Side-chain substitutions in a minibinder against a TetR/AcrR family regulator

The surface this binder covered was mostly helical, with hydrophobic patches set among charged and polar side chains. It belongs to a TetR/AcrR family transcriptional regulator from Actinomycetes. All structures and binding changes here were computed by a predictive model, not measured.

Target sequence: MTGHVDRRSAALPAVTKADVREAALTLFAERGYHGTSLRDVANALGLRTPSLYAHIDSKQSLLAEIVAETLDQVVSEFDEVLARTSDPVEQVWEATRVYALHHATHRREALVVNQDTVHLDEPTLTAAQQLRRRHEHSFRQLIIDGTGLGVFTVAAPKLASFAIMEMCVSIARWFREDGDIGADEVARQYAGYALDIAGASRESRPAAAVPALGAPARTHD

Starting binder, 66 residues: MSFWGLLASVEEMEELLREVEDIPQNRRILVILLTFFAWNNYASGNISEEVYDAYIEAAREIRRRS

In the starting model, the binder's second helix ran along the target from L159 to R173 and also met I197. Its N-terminal loop reached toward the target's N114, Q129 and R132. Every substitution below was in the binder, and the residues it touched were the target's.

1. The first design made I32A in the second helix, where the isoleucine had rested against target I197. The I32A variant was one to drop, predicted to bind far worse than the start. Alanine kept no consistent contact, the binder shifted, and its A8 and W39 lost contacts too. A methyl group was probably too short to fill the hydrophobic space beside I197.

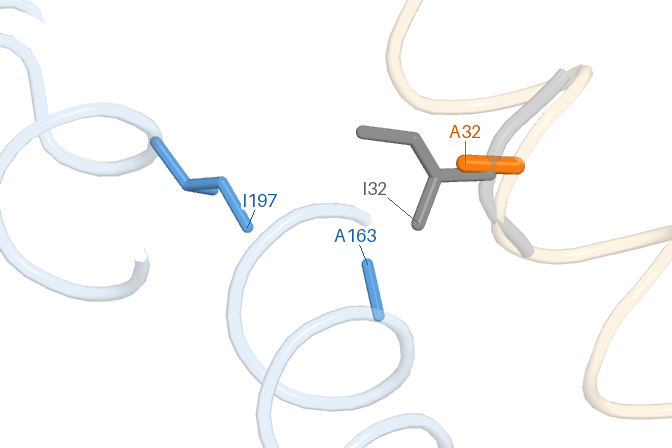
I32A beside target A163 and I197, with the old side chain gray, the new one orange and target residues blue. Here and below, any dashes link polar atoms that lie close in one sampled model; the discussion ignores those that don't recur across predictions.

2. F37S and N40W came together, both in the second helix. F37 had lain against target E166, while N40 hydrogen-bonded to the backbone and side chain of E166 and touched V169 and S170. With this pair, the predicted association deteriorated sharply, and the binder could not be placed reliably. Losing an aromatic ring or forcing an indole into a small polar site could each explain that.

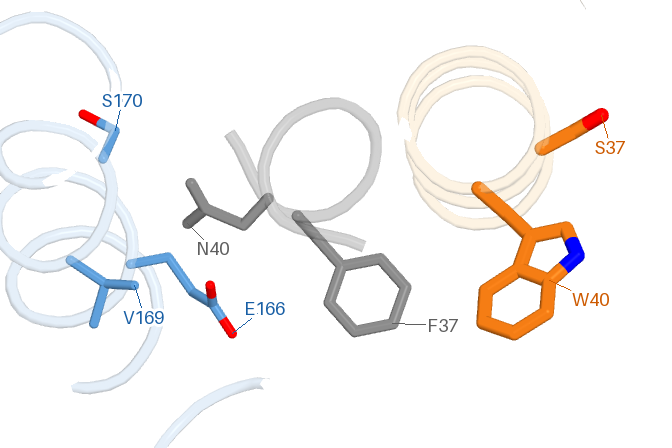
F37S and N40W laid onto the earlier pose, with target E166, V169 and S170.

3. E12D shortened a first-helix glutamate that had no consistent target contact. Taken on its own, E12D appeared to disfavor predicted binding strongly. Aspartate made no contact either, but the binder moved and its L7, A8 and L16 lost contacts. Nothing at position 12 itself explained this, although aspartate's poorer helix propensity may have contributed.

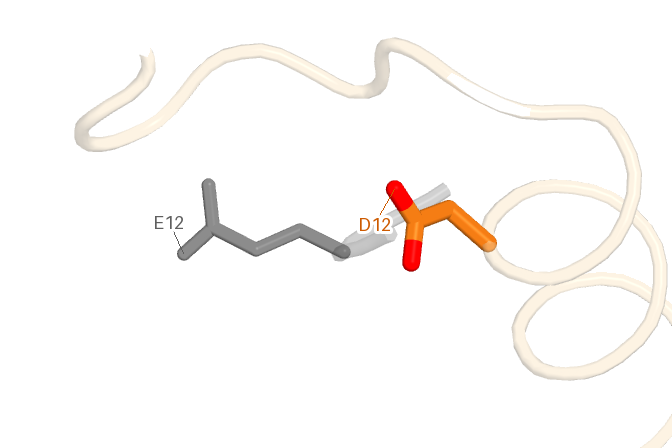
E12D with the old binder laid onto the new pose, and no target residue near enough to draw.

4. F36I replaced a second-helix ring that spanned target E166, M167 and S170. The F36I variant was predicted to bind much less strongly. Isoleucine still met E166 and M167 but not S170, and the binder's I29, W39 and N40 each lost a contact. The long, flat ring probably seated this helix better than a short, branched side chain could.

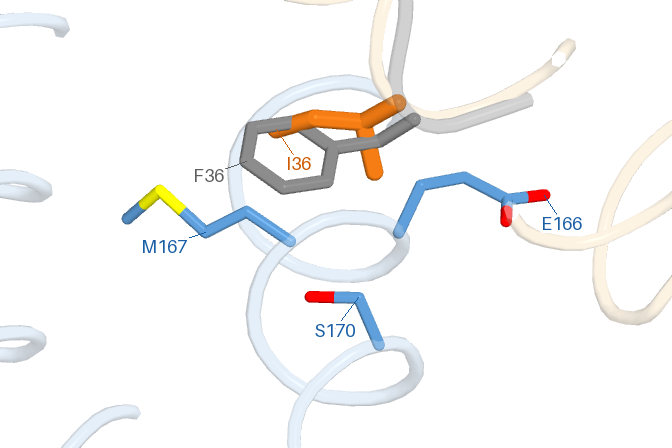
F36I with target E166, M167 and S170.

5. L16V and L33V shortened a leucine in each of the first two helices. L16 had touched target K158 and F162, and L33 had sat among L159, F162, A163 and E166. Following these substitutions, the binder was expected to bind far less tightly. V16 only grazed L159, V33 no longer reached E166, and in the shifted pose the binder's Q25 lost its hydrogen bonds. Both valines probably underfilled the hydrophobic patch, though their effects could not be separated.

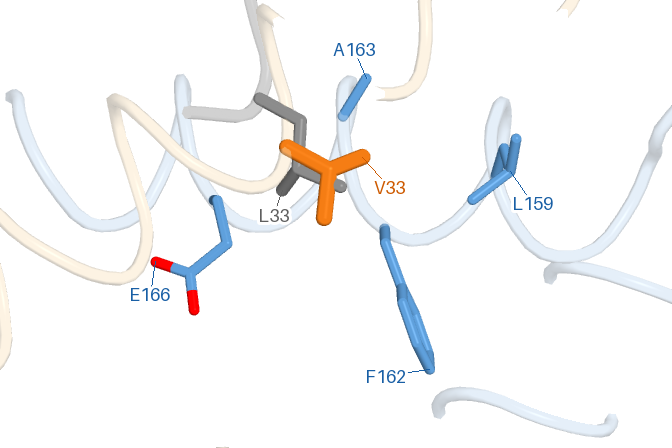
L33V with target L159, F162, A163 and E166.

6. N40K put lysine in place of the asparagine that hydrogen-bonded to target E166. The N40K variant was a drop, with far weaker computed binding and no trustworthy placement. A positive charge beside a glutamate looks attractive, but lysine was probably too long to reproduce the amide's close hydrogen bonds.

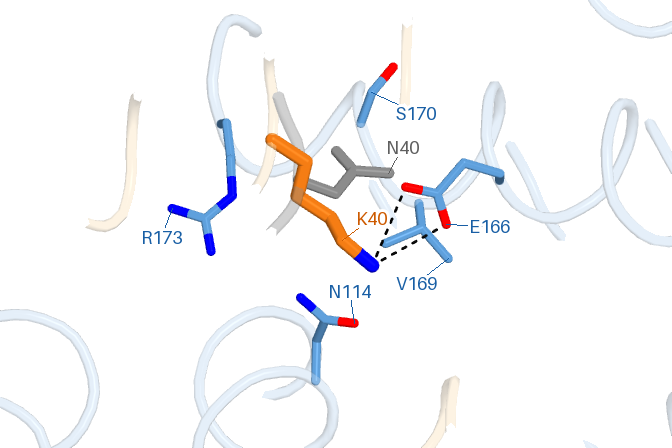
N40K with target N114, E166, V169, S170 and R173.

7. E12K reversed the charge at the first-helix position that had no regular target partner. With E12K, the modelled association deteriorated greatly, leaving no dependable pose. Repulsion from the target's R133 or K158 was a possible cause, but it would not account for E12D, which kept the negative charge.

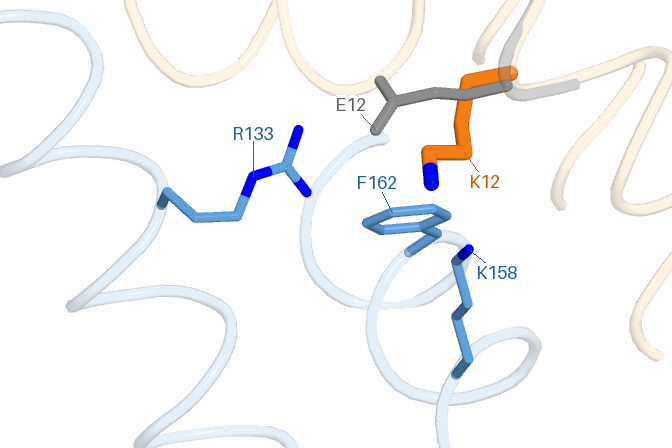
E12K laid onto the earlier pose, with target R133, K158 and F162.

8. F3Q replaced an N-terminal loop phenylalanine that had leaned on target Q129. Taken on its own, F3Q appeared to favor binding in the prediction, and it replaced the start as the best design so far. Glutamine held no consistent contact, but the binder's L7 gained one with E166, and its N46 hydrogen-bonded to the backbone of N114. Removing a large ring from a polar spot may have let the rest of the binder settle better.

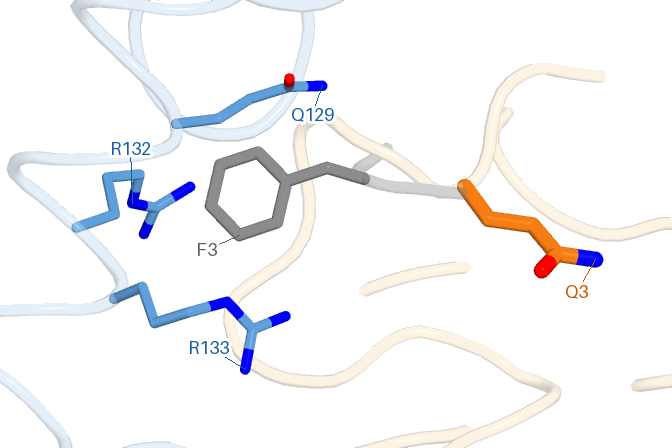
F3Q with target Q129, R132 and R133.

9. Q25H and S44G were made on the F3Q design, at opposite ends of the second helix. Q25 had hydrogen-bonded to the backbone of target T153 and A155, while S44 touched Q115 and hydrogen-bonded to R173. This variant was predicted to bind less strongly and was set aside. H25 bonded to the backbone of I197 instead, and G44 only brushed its former partners. Either loss of the original hydrogen bonds could have been responsible.

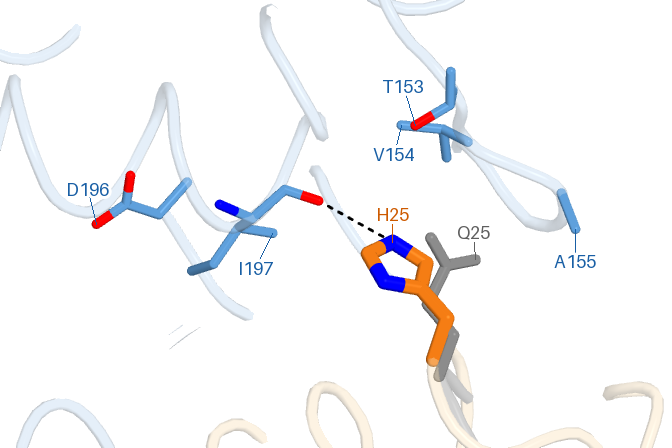
Q25H with target T153, V154, A155, D196 and I197.

10. Q25M exchanged that same glutamine, with its bonds to the target's T153 and A155, for a nonpolar side chain of similar length. Following Q25M, the binder was expected to bind far less tightly than the best design so far. No reliable pose emerged. Methionine cannot donate a side-chain hydrogen bond, which suggested that the amide mattered more than the length.

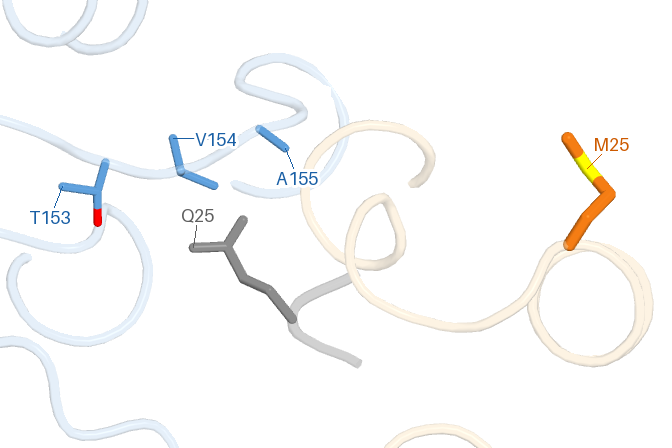
Q25M laid onto the earlier pose, with target T153, V154 and A155.

11. R28Q removed the charge from a second-helix arginine that had no lasting target contact. The R28Q variant brought no predicted gain or loss and was not kept. The binder shifted, but glutamine found no partner either, as would be expected of a position outside the interface.

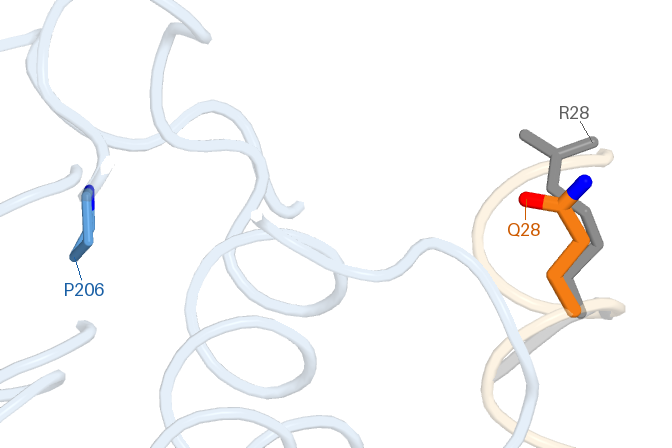
R28Q with target P206.

12. V20I enlarged a valine in the loop between the first two helices, where it touched target L159. With V20I, the predicted association seemed to hold, so valine stayed. Isoleucine met the same leucine, and its extra carbon apparently added nothing useful.

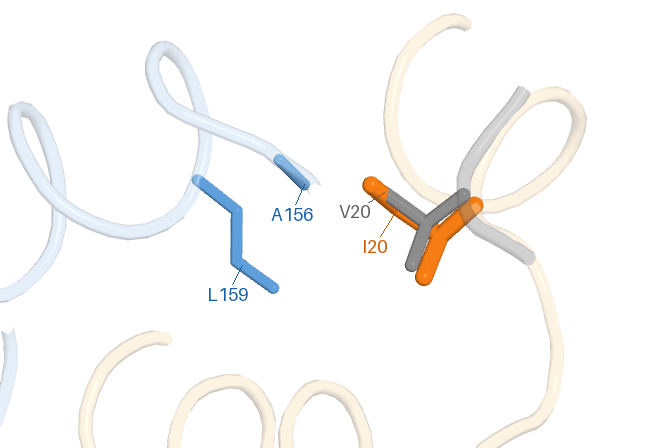
V20I with target A156 and L159.

13. A8K placed a long, charged side chain in the N-terminal loop, where alanine had rested on target F162. Taken on its own, A8K appeared to disfavor modelled binding. Lysine only skimmed N114, and the loop rearranged, with the binder's G5 losing its hydrogen bond to R132 and its L7 moving from M165 and E166 to F162. The aromatic surface probably suited a nonpolar neighbor better.

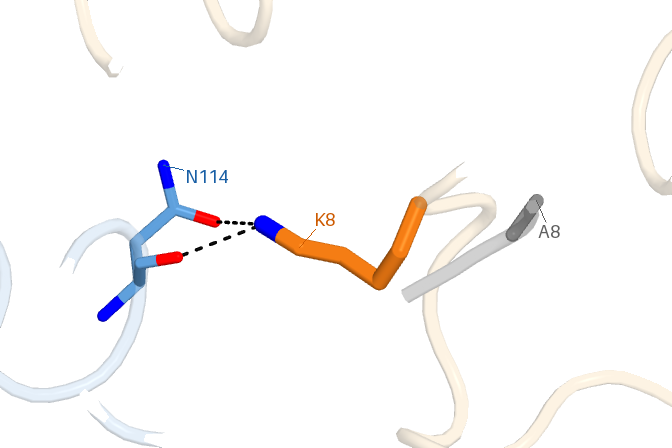
A8K near target N114, with the old binder laid onto the new pose.

14. E12D was then combined with N40H. In the F3Q design, E12 had formed a salt bridge with target R133, and N40 still hydrogen-bonded to E166. The double variant was predicted to bind much less strongly. D12 lost the bridge, while H40 touched N114 and V169 without bonding to E166. The binder shifted and lost several N-terminal contacts, although its E19 gained a salt bridge to K158. Aspartate was probably too short and histidine the wrong shape, but the blame could not be divided.

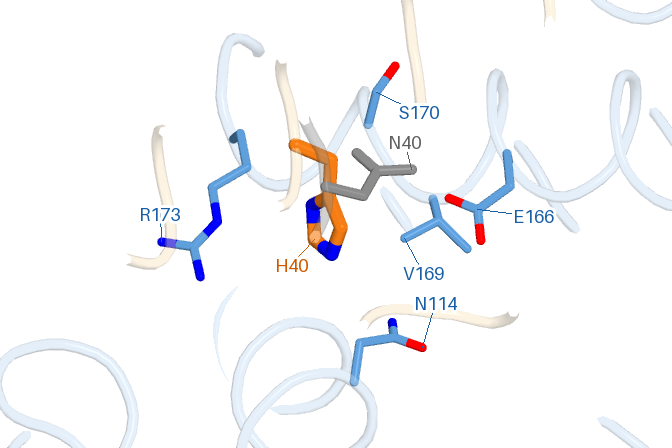
N40H with target N114, E166, V169, S170 and R173.

15. R28S put a small polar residue in place of the second-helix arginine, which lacked a regular target partner. Following R28S, the binder was expected to bind about as tightly as the best design so far, which remained F3Q. Serine made no consistent contact, and new ones from the binder's W4, L6 and L7 brought no evident benefit. Position 28 again seemed tolerant.

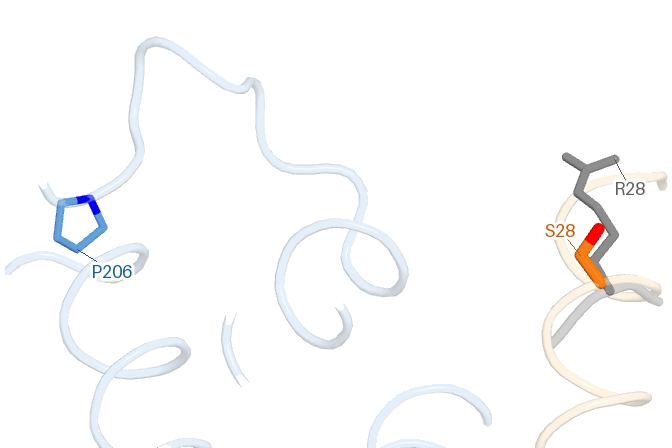
R28S with target P206.

16. G5S added a side chain to the N-terminal loop glycine whose backbone hydrogen-bonded to target R132. The G5S variant showed no computed gain or loss and was not carried forward. In a shifted pose, serine kept that bond, touched N114 and hydrogen-bonded to its backbone. The new bond may simply have offset the cost of rearranging.

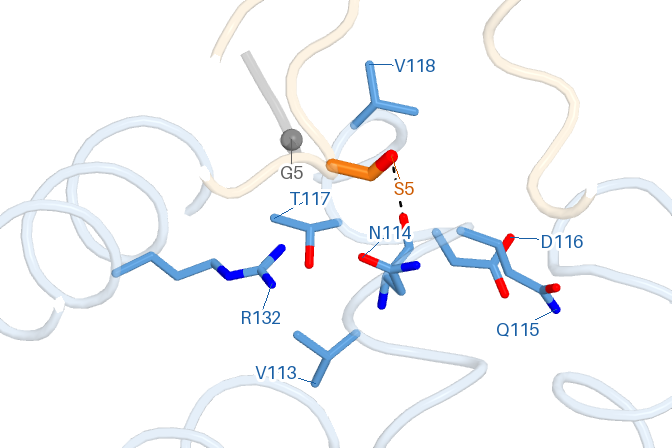
G5S with target V113 through V118 and R132.

17. Q25L and L30F were paired in the second helix. Q25 had bonded to the backbone of target T153 and A155, and L30 had lain against L159. With both, the predicted association deteriorated severely, and no credible placement remained. Leucine, like methionine, could not supply the hydrogen bonds, so Q25L may have been enough to explain this. The effect of L30F stayed unknown.

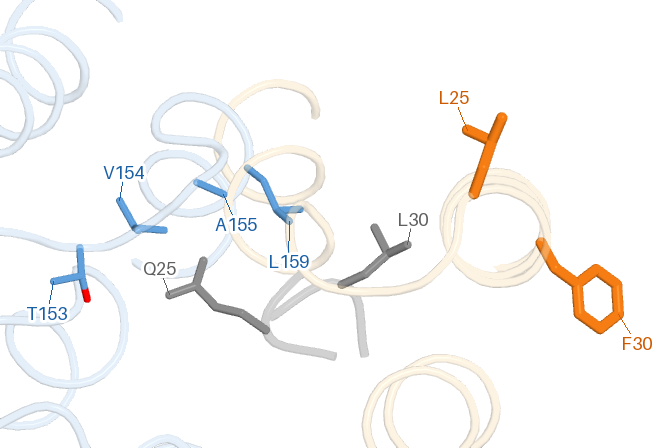
Q25L and L30F laid onto the earlier pose, with target T153, V154, A155 and L159.

18. A8I in the N-terminal loop came with W39Q in the second helix. A8 had touched target F162, and W39 had covered S170, R173, W174 and P216. Taken together, they appeared to favor predicted binding, and both were kept. I8 reached F162 and E166, whereas Q39 made no consistent contact. The binder's L6 and N46 gained hydrogen bonds to Q129 and Q115, while its L7 left E166 and its S44 lost the bond to R173. Fuller hydrophobic coverage of F162 was a plausible reason, but neither substitution was tested alone.

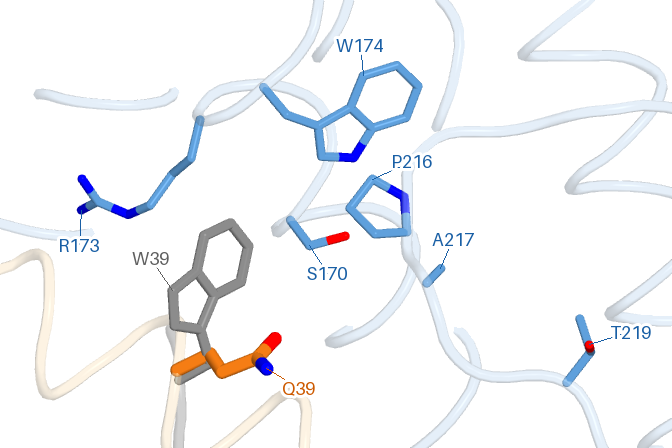
W39Q with target S170, R173, W174, P216, A217 and T219.

The best design overall carried F3Q, A8I and W39Q. It had a confidently modelled interface and was predicted to bind far better than the start.

Final binder: MSQWGLLISVEEMEELLREVEDIPQNRRILVILLTFFAQNNYASGNISEEVYDAYIEAAREIRRRS

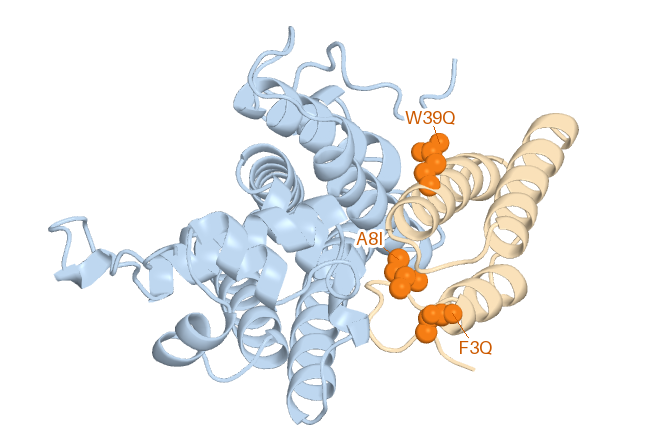
The final complex, with the target pale blue, the binder pale orange and the side chains that differ from the start as orange spheres.

For this target, the predictions favored full-sized hydrophobic side chains along the binder's second helix: I32 against target I197, F36 across E166, M167 and S170, and probably L33, with L16 from the first helix, around L159 and F162. They also favored precisely placed amides, with the binder's Q25 bonding to the backbone of T153 and A155 and its N40 to E166. Glutamate was preferred at binder position 12, where it could reach target R133.

At the edges, the predictions favored glutamine over phenylalanine at binder position 3, and isoleucine at 8 together with glutamine at 39. Positions 5, 20 and 28 accepted the substitutions tried without benefit. The changes to avoid were shrinking the central hydrophobic residues, replacing either anchoring amide or E12, and putting lysine against the target's F162.